# Minibinder interface with an AAA+ ATPase domain-containing protein

The target was an AAA+ ATPase domain-containing protein, possibly a single domain of it. Its site consisted of a β-strand and the helices and loops around it.

Target sequence: MDFDWLRKHGSFPKENAEAYDVVKKYSDNLKANLDSGKGLILRGPAGTGKTSIAVSILKQAMALGKGCLMISMPNLLDTMLTLSKGDNVAYLRFEQKLRNIPLLLLDDFGAEYSKSDWVPSKVESIIIDRYNRMKPIILTTNYSDAWTEKNYSQRVYDRLRGEYAVAIFNGASHR

Starting minibinder, 77 residues: SKKSIKQLYLPKIFEFPADMGELQIDLLLEIVVFLASNNSPKKKVKFLKKFLKKYKKDLDPDLKEEVKEMIEYYESQ

Backbone model:
């Protein structure tokens, strides 16, 4: 499962040529990017292949000897909340895993909803901690800047996009 | 205690330890790509059962058990 597999099983419309160039440049320099803490943001509508691209990058990182963790944002929030209520030791171990895993893939960023006020703040803290310690994140999101108007998702996205490679995918799900 | 994150939320968290074998990585990634798709729980169960049958001899015991737990999860959805 690699970038060529994605071309074979996905659409490569002309409107996404720039996004694919960003992904290719990021992957061609993957070791340097990972070592310097430079992550990747894959942004665009559902059905544009973002998660498959992110998974192909995870495979390349694992070939470089990097342990990886993949989790969707809704599941991350649910897991933290559940562990915090039932098993504090497991919660602390999970939090430390999120902070320390060499490569973290956060799928479906901005799709999450939490009934708790503290969990989103903790997730933001973890992401910023990784950013400051040069631990990269790969992030996929279906949402535009307008969808995150007043919550931690917008602050996190704005912090990361200043330093991260950003691949913006257009319109396949509209067609 | 060592409660694996996988034991609590297996179909939602996918960990790839640095020492995970290359074949097992490829098999798990194939599952992850399908589960990330916008398919019904019933279609996910059908895929996972077919996957388990197809790769019965290739899956190590830990990953085989993870697949069985994923099936149980989606059957309850």
């Amino acid at each position: 499962m690699d970038f060529d597999w994605l071309r074979k099983h996905g659409s490569f419309p002309k409107e996404n040529a720039e996004a694919y160039d960003v992904v290719k440049k990021y992957s061609d320099n993957l070791k340097a990017n990972l070592d310097s803490g430079k992550g990747l943001i894959l942004r665009g509508p559902a059905g544009t292949g973002k998660t498959s691209i992110a998974v192909s990058i995870l495979k390349q990182a694992m070939a470089l000897g990097k342990g990886c963790l993949m989790i969707s944002m809704p599941n991350l929030l649910d897991t933290m909340l559940t562990l915090s209520k039932g098993d504090n030791v497991a919660y602390l171990r999970f939090e430390q895993k999120l902070r320390n895993i060499p490569l973290l893939l956060l799928d479906d960023f901005g799709a999450e909803y939490s009934k708790s006020d503290w969990v989103p703040s903790k997730v933001e803290s973890i992401i910023i901690d990784r950013y400051n310690r040069m631990k990269p994140i790969i992030l996929t999101t279906n949402y535009s800047d307008a969808w995150t108007e007043k919550n931690y998702s917008q602050r996190v996205y704005d912090r990361l996009r200043g330093e991260y490679a950003v691949a913006i995918f257009n319109g396949a799900s509209h067609r | 205690s060592k409660k694996s994150i996988k034991q609590l939320y297996l179909p939602k968290i996918f960990e790839f330890p640095a020492d995970m074998g290359e074949l097992q990585i490829d098999l798990l990634l194939e599952i992850v790509v399908f589960l990330a798709s916008n398919n019904s729980p019933k279609k996910k169960v059908k895929f996972l059962k077919k996957f388990l049958k197809k790769y019965k001899k290739d899956l190590d015991p830990d990953l085989k058990e993870e697949v069985k737990e994923m099936i149980e999860y989606y059957e309850s959805q």

All structures and outcomes here were computed, not measured, and real binding may differ.

In the starting model, binder residues Ile13 to Phe16 formed a strand paired with target Cys68 and Met70. A binder helix laid Ile25, Leu29 and Val33 against the target helix bearing Val55, Lys59 and Met62. Each binder variant was made from, and compared with, the best design so far.

## The strand and its preceding loop

The variant with leucine 8 to isoleucine, phenylalanine 14 to methionine and phenylalanine 16 to glutamine showed reduced predicted binding. It could not be placed reliably on the target. Binder Phe16 had covered target Leu58, Met62 and Cys68, a nonpolar patch that probably suited glutamine poorly, although the other mutations may have contributed.

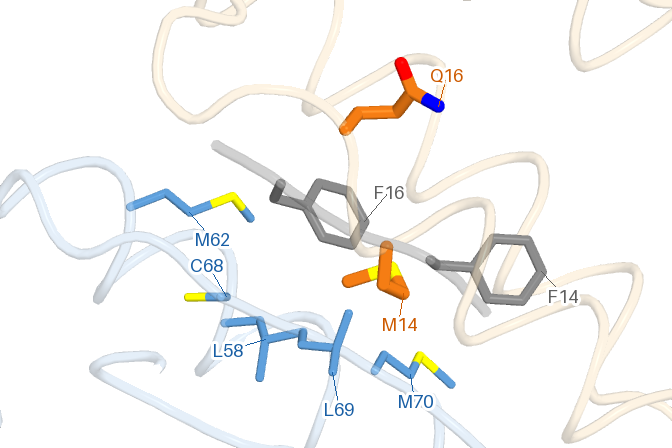
Phenylalanine 14 to methionine and phenylalanine 16 to glutamine, laid onto the earlier pose, with old side chains gray, new ones orange and target residues, including Leu58, Met62 and Met70, blue. Throughout, dashed lines are the polar contacts of just the one model drawn; some don't hold up in repeat predictions, and the text doesn't count them.

The binder with tyrosine 9 to leucine and alanine 36 to histidine was a stronger predicted hit than the starting design. Binder Leu9 kept target Thr79 but lost Thr82 and Leu83. Where alanine had only grazed target Thr51, His36 packed against it and formed a hydrogen bond, plausibly outweighing that loss. Both mutations were kept.

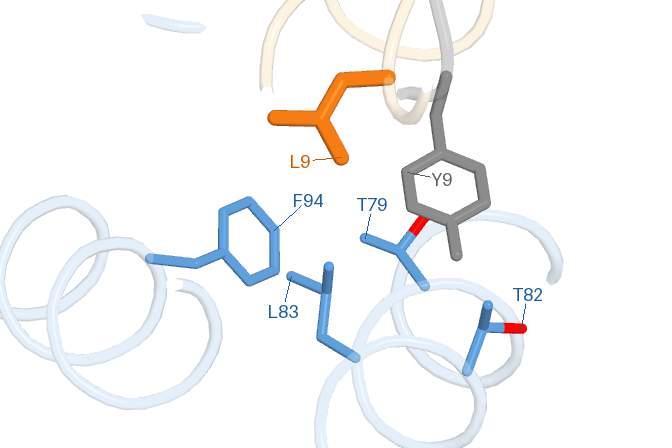
Tyrosine 9 to leucine, with target Thr79, Thr82, Leu83 and Phe94.

Lysine 12 to glycine, glycine 21 to proline and isoleucine 25 to asparagine yielded a looser binder in the model. Binder residue 12 lost its salt bridge to target Asp78, and Asn25 put a polar amide against target Met62. Binder Pro21 made no lasting contact. No single cause was isolated.

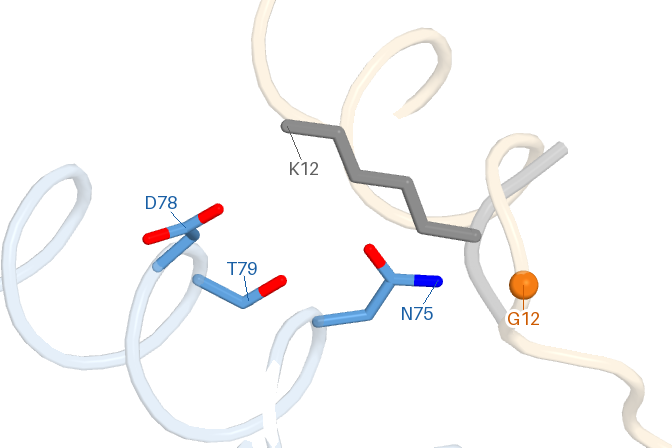
Lysine 12 to glycine, with target Asn75, Asp78 and Thr79.

When leucine 10 to glycine and phenylalanine 14 to tyrosine were applied, predicted binding went down. Binder Tyr14 kept the backbone hydrogen bond to target Met70 and added packing there, but binder His36 lost its bond to target Thr51. Position 10 had no stable contact either way, though glycine may have made the loop too flexible.

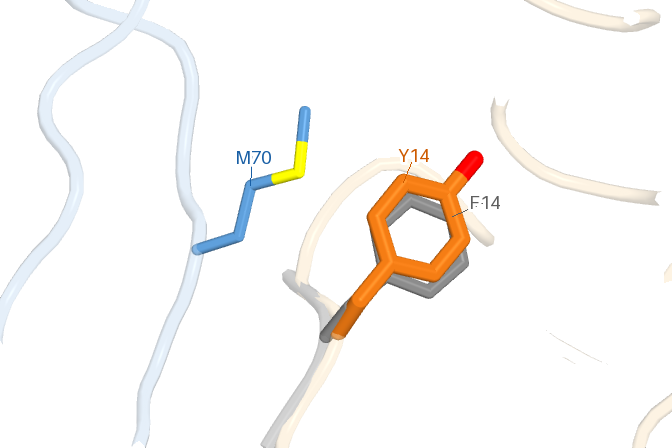
Phenylalanine 14 to tyrosine, beside target Met70.

Owing to lysine 12 to glycine, phenylalanine 14 to tyrosine and valine 33 to leucine, the modelled complex strengthened. The longer binder Leu33 reached target His9 and Ser52, while Tyr14 again rested on target Met70. These gains perhaps offset the lost salt bridge to target Asp78. Binder His36 left target Thr51 and lay against target Met70 and Asp107. All three mutations were carried forward, two of them having fared worse in other combinations.

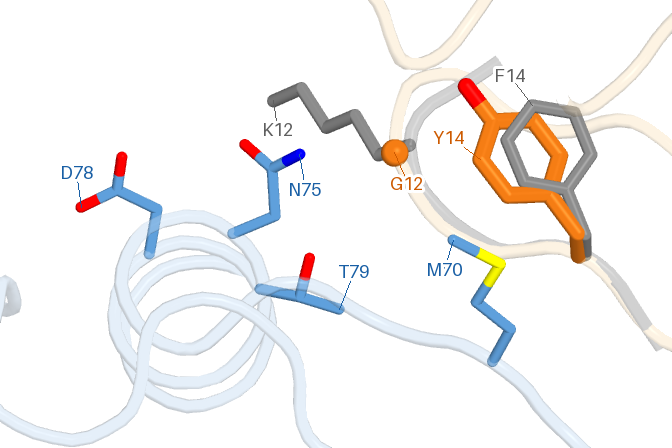
Lysine 12 to glycine and phenylalanine 14 to tyrosine, with target Met70, Asn75 and Asp78.

## The strand's ends and the binder helix

The variant with proline 17 to phenylalanine, alanine 18 to proline and histidine 36 to phenylalanine showed reduced binding in the prediction. Binder Phe17 only brushed target Met62, and Pro18 touched target Gly65 and Gly67. Binder Phe36 spread over target Met70, Ile71 and Ser72 but could not hydrogen-bond to target Asp107 as histidine had, a possible cost.

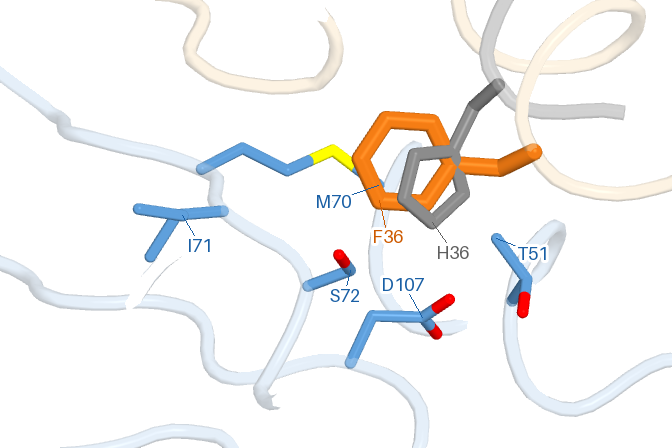
Histidine 36 to phenylalanine, with target Thr51, Met70, Ser72 and Asp107.

The binder with glycine 12 to asparagine, phenylalanine 16 to leucine and histidine 36 to phenylalanine was a far weaker predicted hit than the best design so far. Binder Asn12 met target Asn75, and Leu16 kept phenylalanine's partners, though it may have filled the space less well. The hydrogen bond to target Asp107 disappeared again, and binder Leu29 lost target Trp5 and Met62.

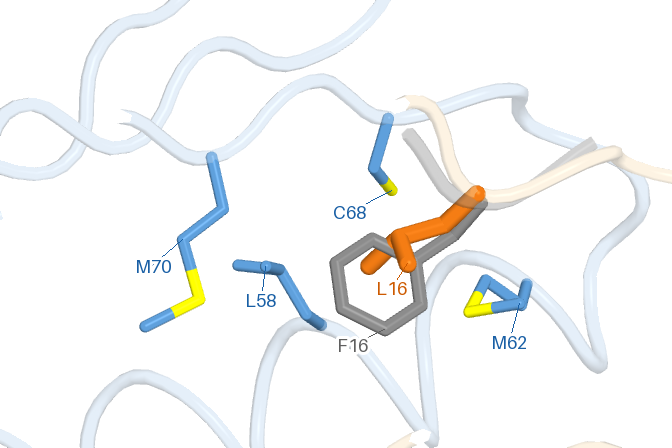
Phenylalanine 16 to leucine, with target Leu58, Met62 and Cys68.

Tyrosine 14 to alanine and leucine 29 to aspartate yielded a far looser predicted binder, with no dependable placement on the target. Binder Leu29 had sat among target Trp5, Val55, Lys59 and Met62, where burying a carboxylate would probably be costly. Alanine also removed the ring that had covered target Met70.

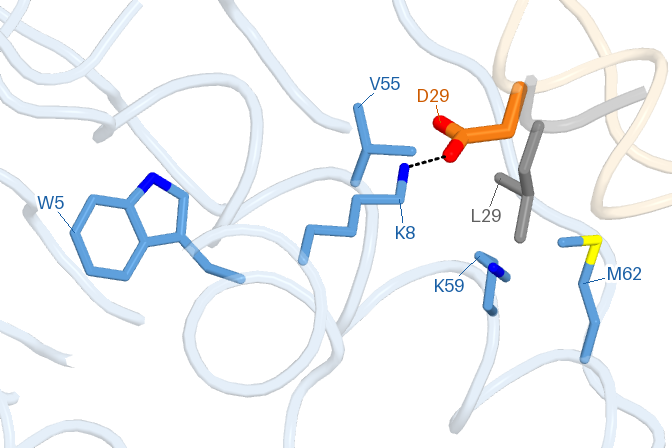
Leucine 29 to aspartate, with target Trp5, Val55, Lys59 and Met62.

When alanine 18 to leucine and aspartate 26 to glutamate were applied, computed binding fell sharply. Binder Leu18 kept target Gly65 and Lys66 and added Gly67, while binder Glu26 preserved the salt bridge to target Lys59. The contacts did not explain the drop.

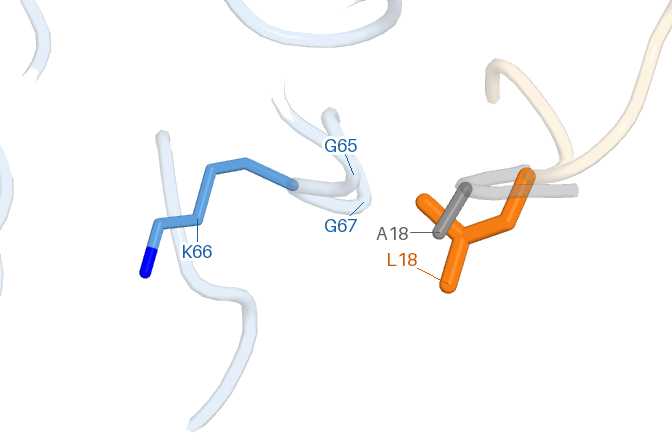
Alanine 18 to leucine, with target Gly65, Lys66 and Gly67.

With glycine 12 to tyrosine, glutamate 15 to aspartate and leucine 29 to lysine, the predicted complex weakened greatly. No trustworthy arrangement emerged. Binder position 29 again carried a charge, this time positive, suggesting that its surroundings preferred a nonpolar group. Bulk at position 12, or a shorter reach from position 15 to its salt-bridge partner, target Lys97, could also have mattered.

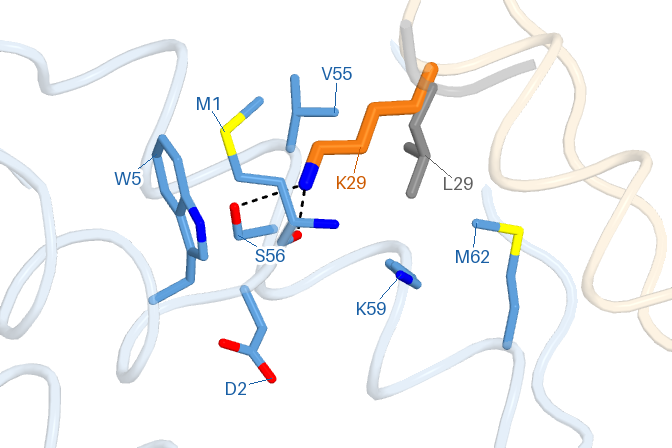
Leucine 29 to lysine, with target Trp5, Val55, Lys59 and Met62.

## The loops on either side of the strand

The variant with proline 11 to asparagine, glycine 12 to serine and tyrosine 14 to methionine showed greatly reduced predicted binding. Its position on the target was uncertain. Binder Pro11 and Gly12 had made only light contact, so their role may have been to shape the approach to the strand. Losing the aromatic ring beside target Met70 was another possible cause.

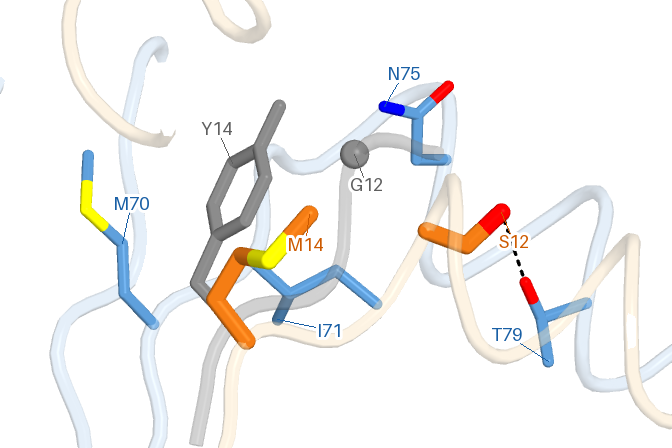
Tyrosine 14 to methionine and glycine 12 to serine, with target Met70, Ile71 and Asn75.

The binder with leucine 9 to phenylalanine and alanine 18 to proline was a far stronger predicted hit than the best design so far. By now, binder position 9 had no persistent contact with either side chain. Binder residue 18 traded target Gly65 and Lys66 for Gly67. Elsewhere, binder Leu10 reached target Thr79, and binder His36 regained its hydrogen bond to target Thr51. Proline may have stiffened the strand's exit, but it had also appeared in a weaker variant, so credit went to the pair. Both were kept.

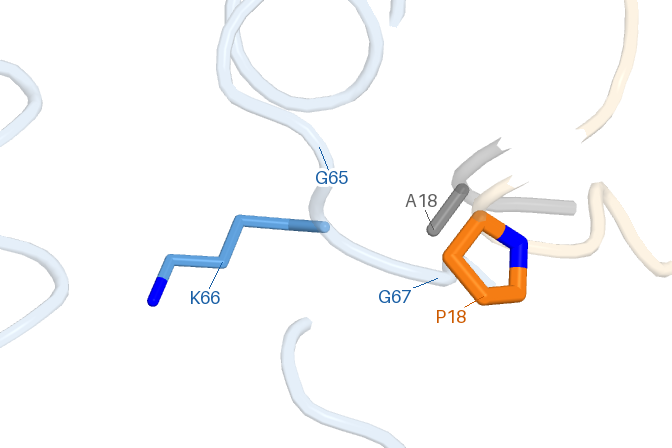
Alanine 18 to proline, with target Gly65, Lys66 and Gly67.

## The patches around target Phe94 and Met62

Leucine 8 to glutamate, isoleucine 13 to valine and isoleucine 25 to asparagine yielded a looser modelled binder. The shorter binder Val13 kept target Ile71 but no longer reached Thr79 or Phe94. Binder Asn25 stayed against target Met62, and Glu8 found no regular partner.

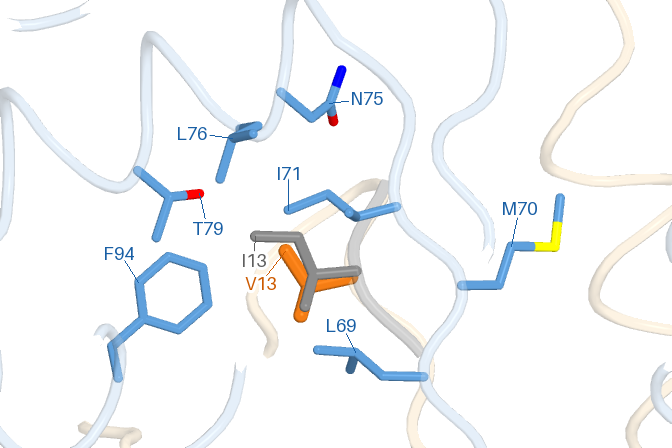
Isoleucine 13 to valine, with target Ile71, Thr79 and Phe94.

When leucine 8 to glutamate, leucine 23 to isoleucine and isoleucine 25 to asparagine were applied, expected binding went down. Of these binder positions, only 25 consistently touched the target, and asparagine was probably a poorer match than isoleucine for the nonpolar target Met62.

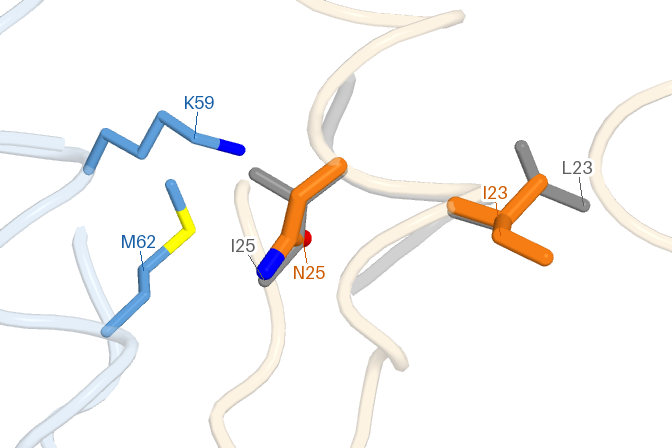
Isoleucine 25 to asparagine and leucine 23 to isoleucine, with target Lys59 and Met62.

Owing to isoleucine 13 to valine, tyrosine 14 to phenylalanine and histidine 36 to phenylalanine, the computed complex weakened. Binder Phe14 maintained the strand pairing, but Val13 lost target Thr79. Binder Phe36 exchanged hydrogen bonds to target Thr51 and Asp107 for broader packing, which apparently did not compensate.

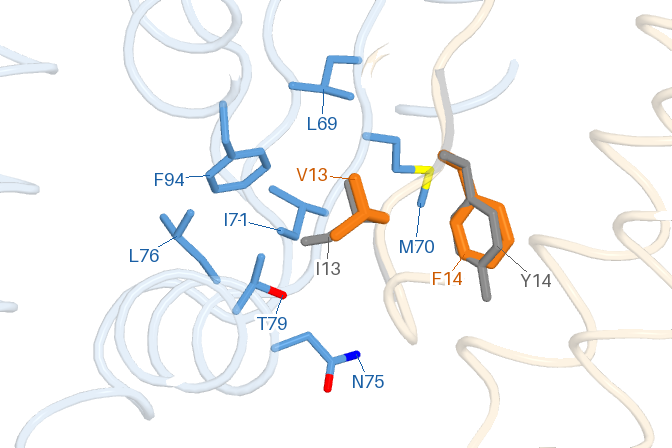
Isoleucine 13 to valine and tyrosine 14 to phenylalanine, with target Met70, Ile71, Thr79 and Phe94.

The variant with leucine 8 to glutamate and isoleucine 25 to asparagine showed reduced predicted binding. The pair was therefore unfavorable without a third mutation. Contacts were unchanged, leaving the polarity of binder Asn25 against target Met62 as a plausible cause, though an indirect effect of binder Glu8 was not excluded.

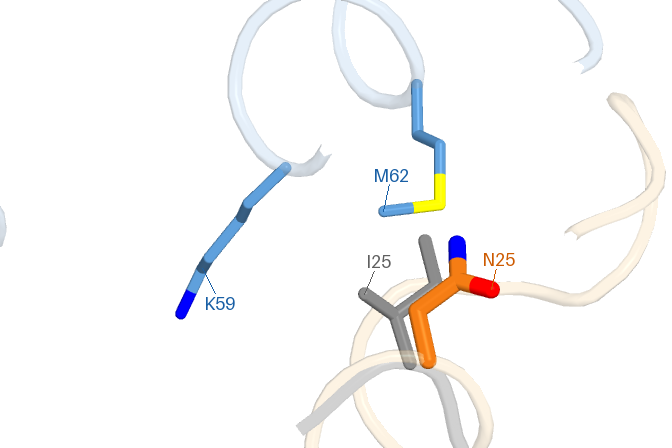
Isoleucine 25 to asparagine, with target Lys59 and Met62.

## The whole interface

The best design overall combined tyrosine 9 to phenylalanine, lysine 12 to glycine, phenylalanine 14 to tyrosine, alanine 18 to proline, valine 33 to leucine and alanine 36 to histidine. It was predicted to bind far better than the start, with a confidently modelled interface.

Final sequence: SKKSIKQLFLPGIYEFPPDMGELQIDLLLEIVLFLHSNNSPKKKVKFLKKFLKKYKKDLDPDLKEEVKEMIEYYESQ

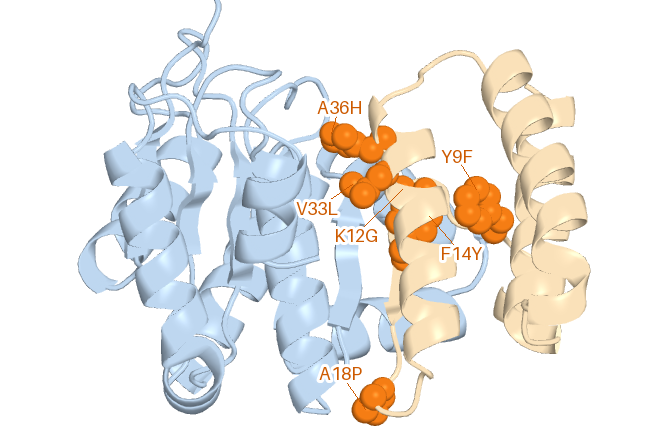
The final complex, with the target pale blue, the binder pale orange and side chains differing from the start as orange spheres.

The predictions favored a binder whose Gly12, Tyr14 and Phe16 made backbone hydrogen bonds to target Ser72, Met70 and Cys68, respectively. Along that stretch, they favored isoleucine at 13 against target Ile71, Thr79 and Phe94, an aromatic ring at 14, and phenylalanine at 16 over target Leu58 and Met62. Binder Phe9 and Pro18 were favored together in the flanking loops.

On the binder helix, they favored nonpolar Ile25 and Leu29, and a histidine at 36 able to hydrogen-bond to target Thr51 and Asp107. Binder Glu15 and Asp26 supplied salt bridges to target Lys97 and Lys59.

Because mutations always came in groups, the choices to avoid were inferred: charge at binder position 29, polar side chains at 16 or 25, smaller ones at 13 or 16, a nonaromatic residue at 14, and phenylalanine at 36.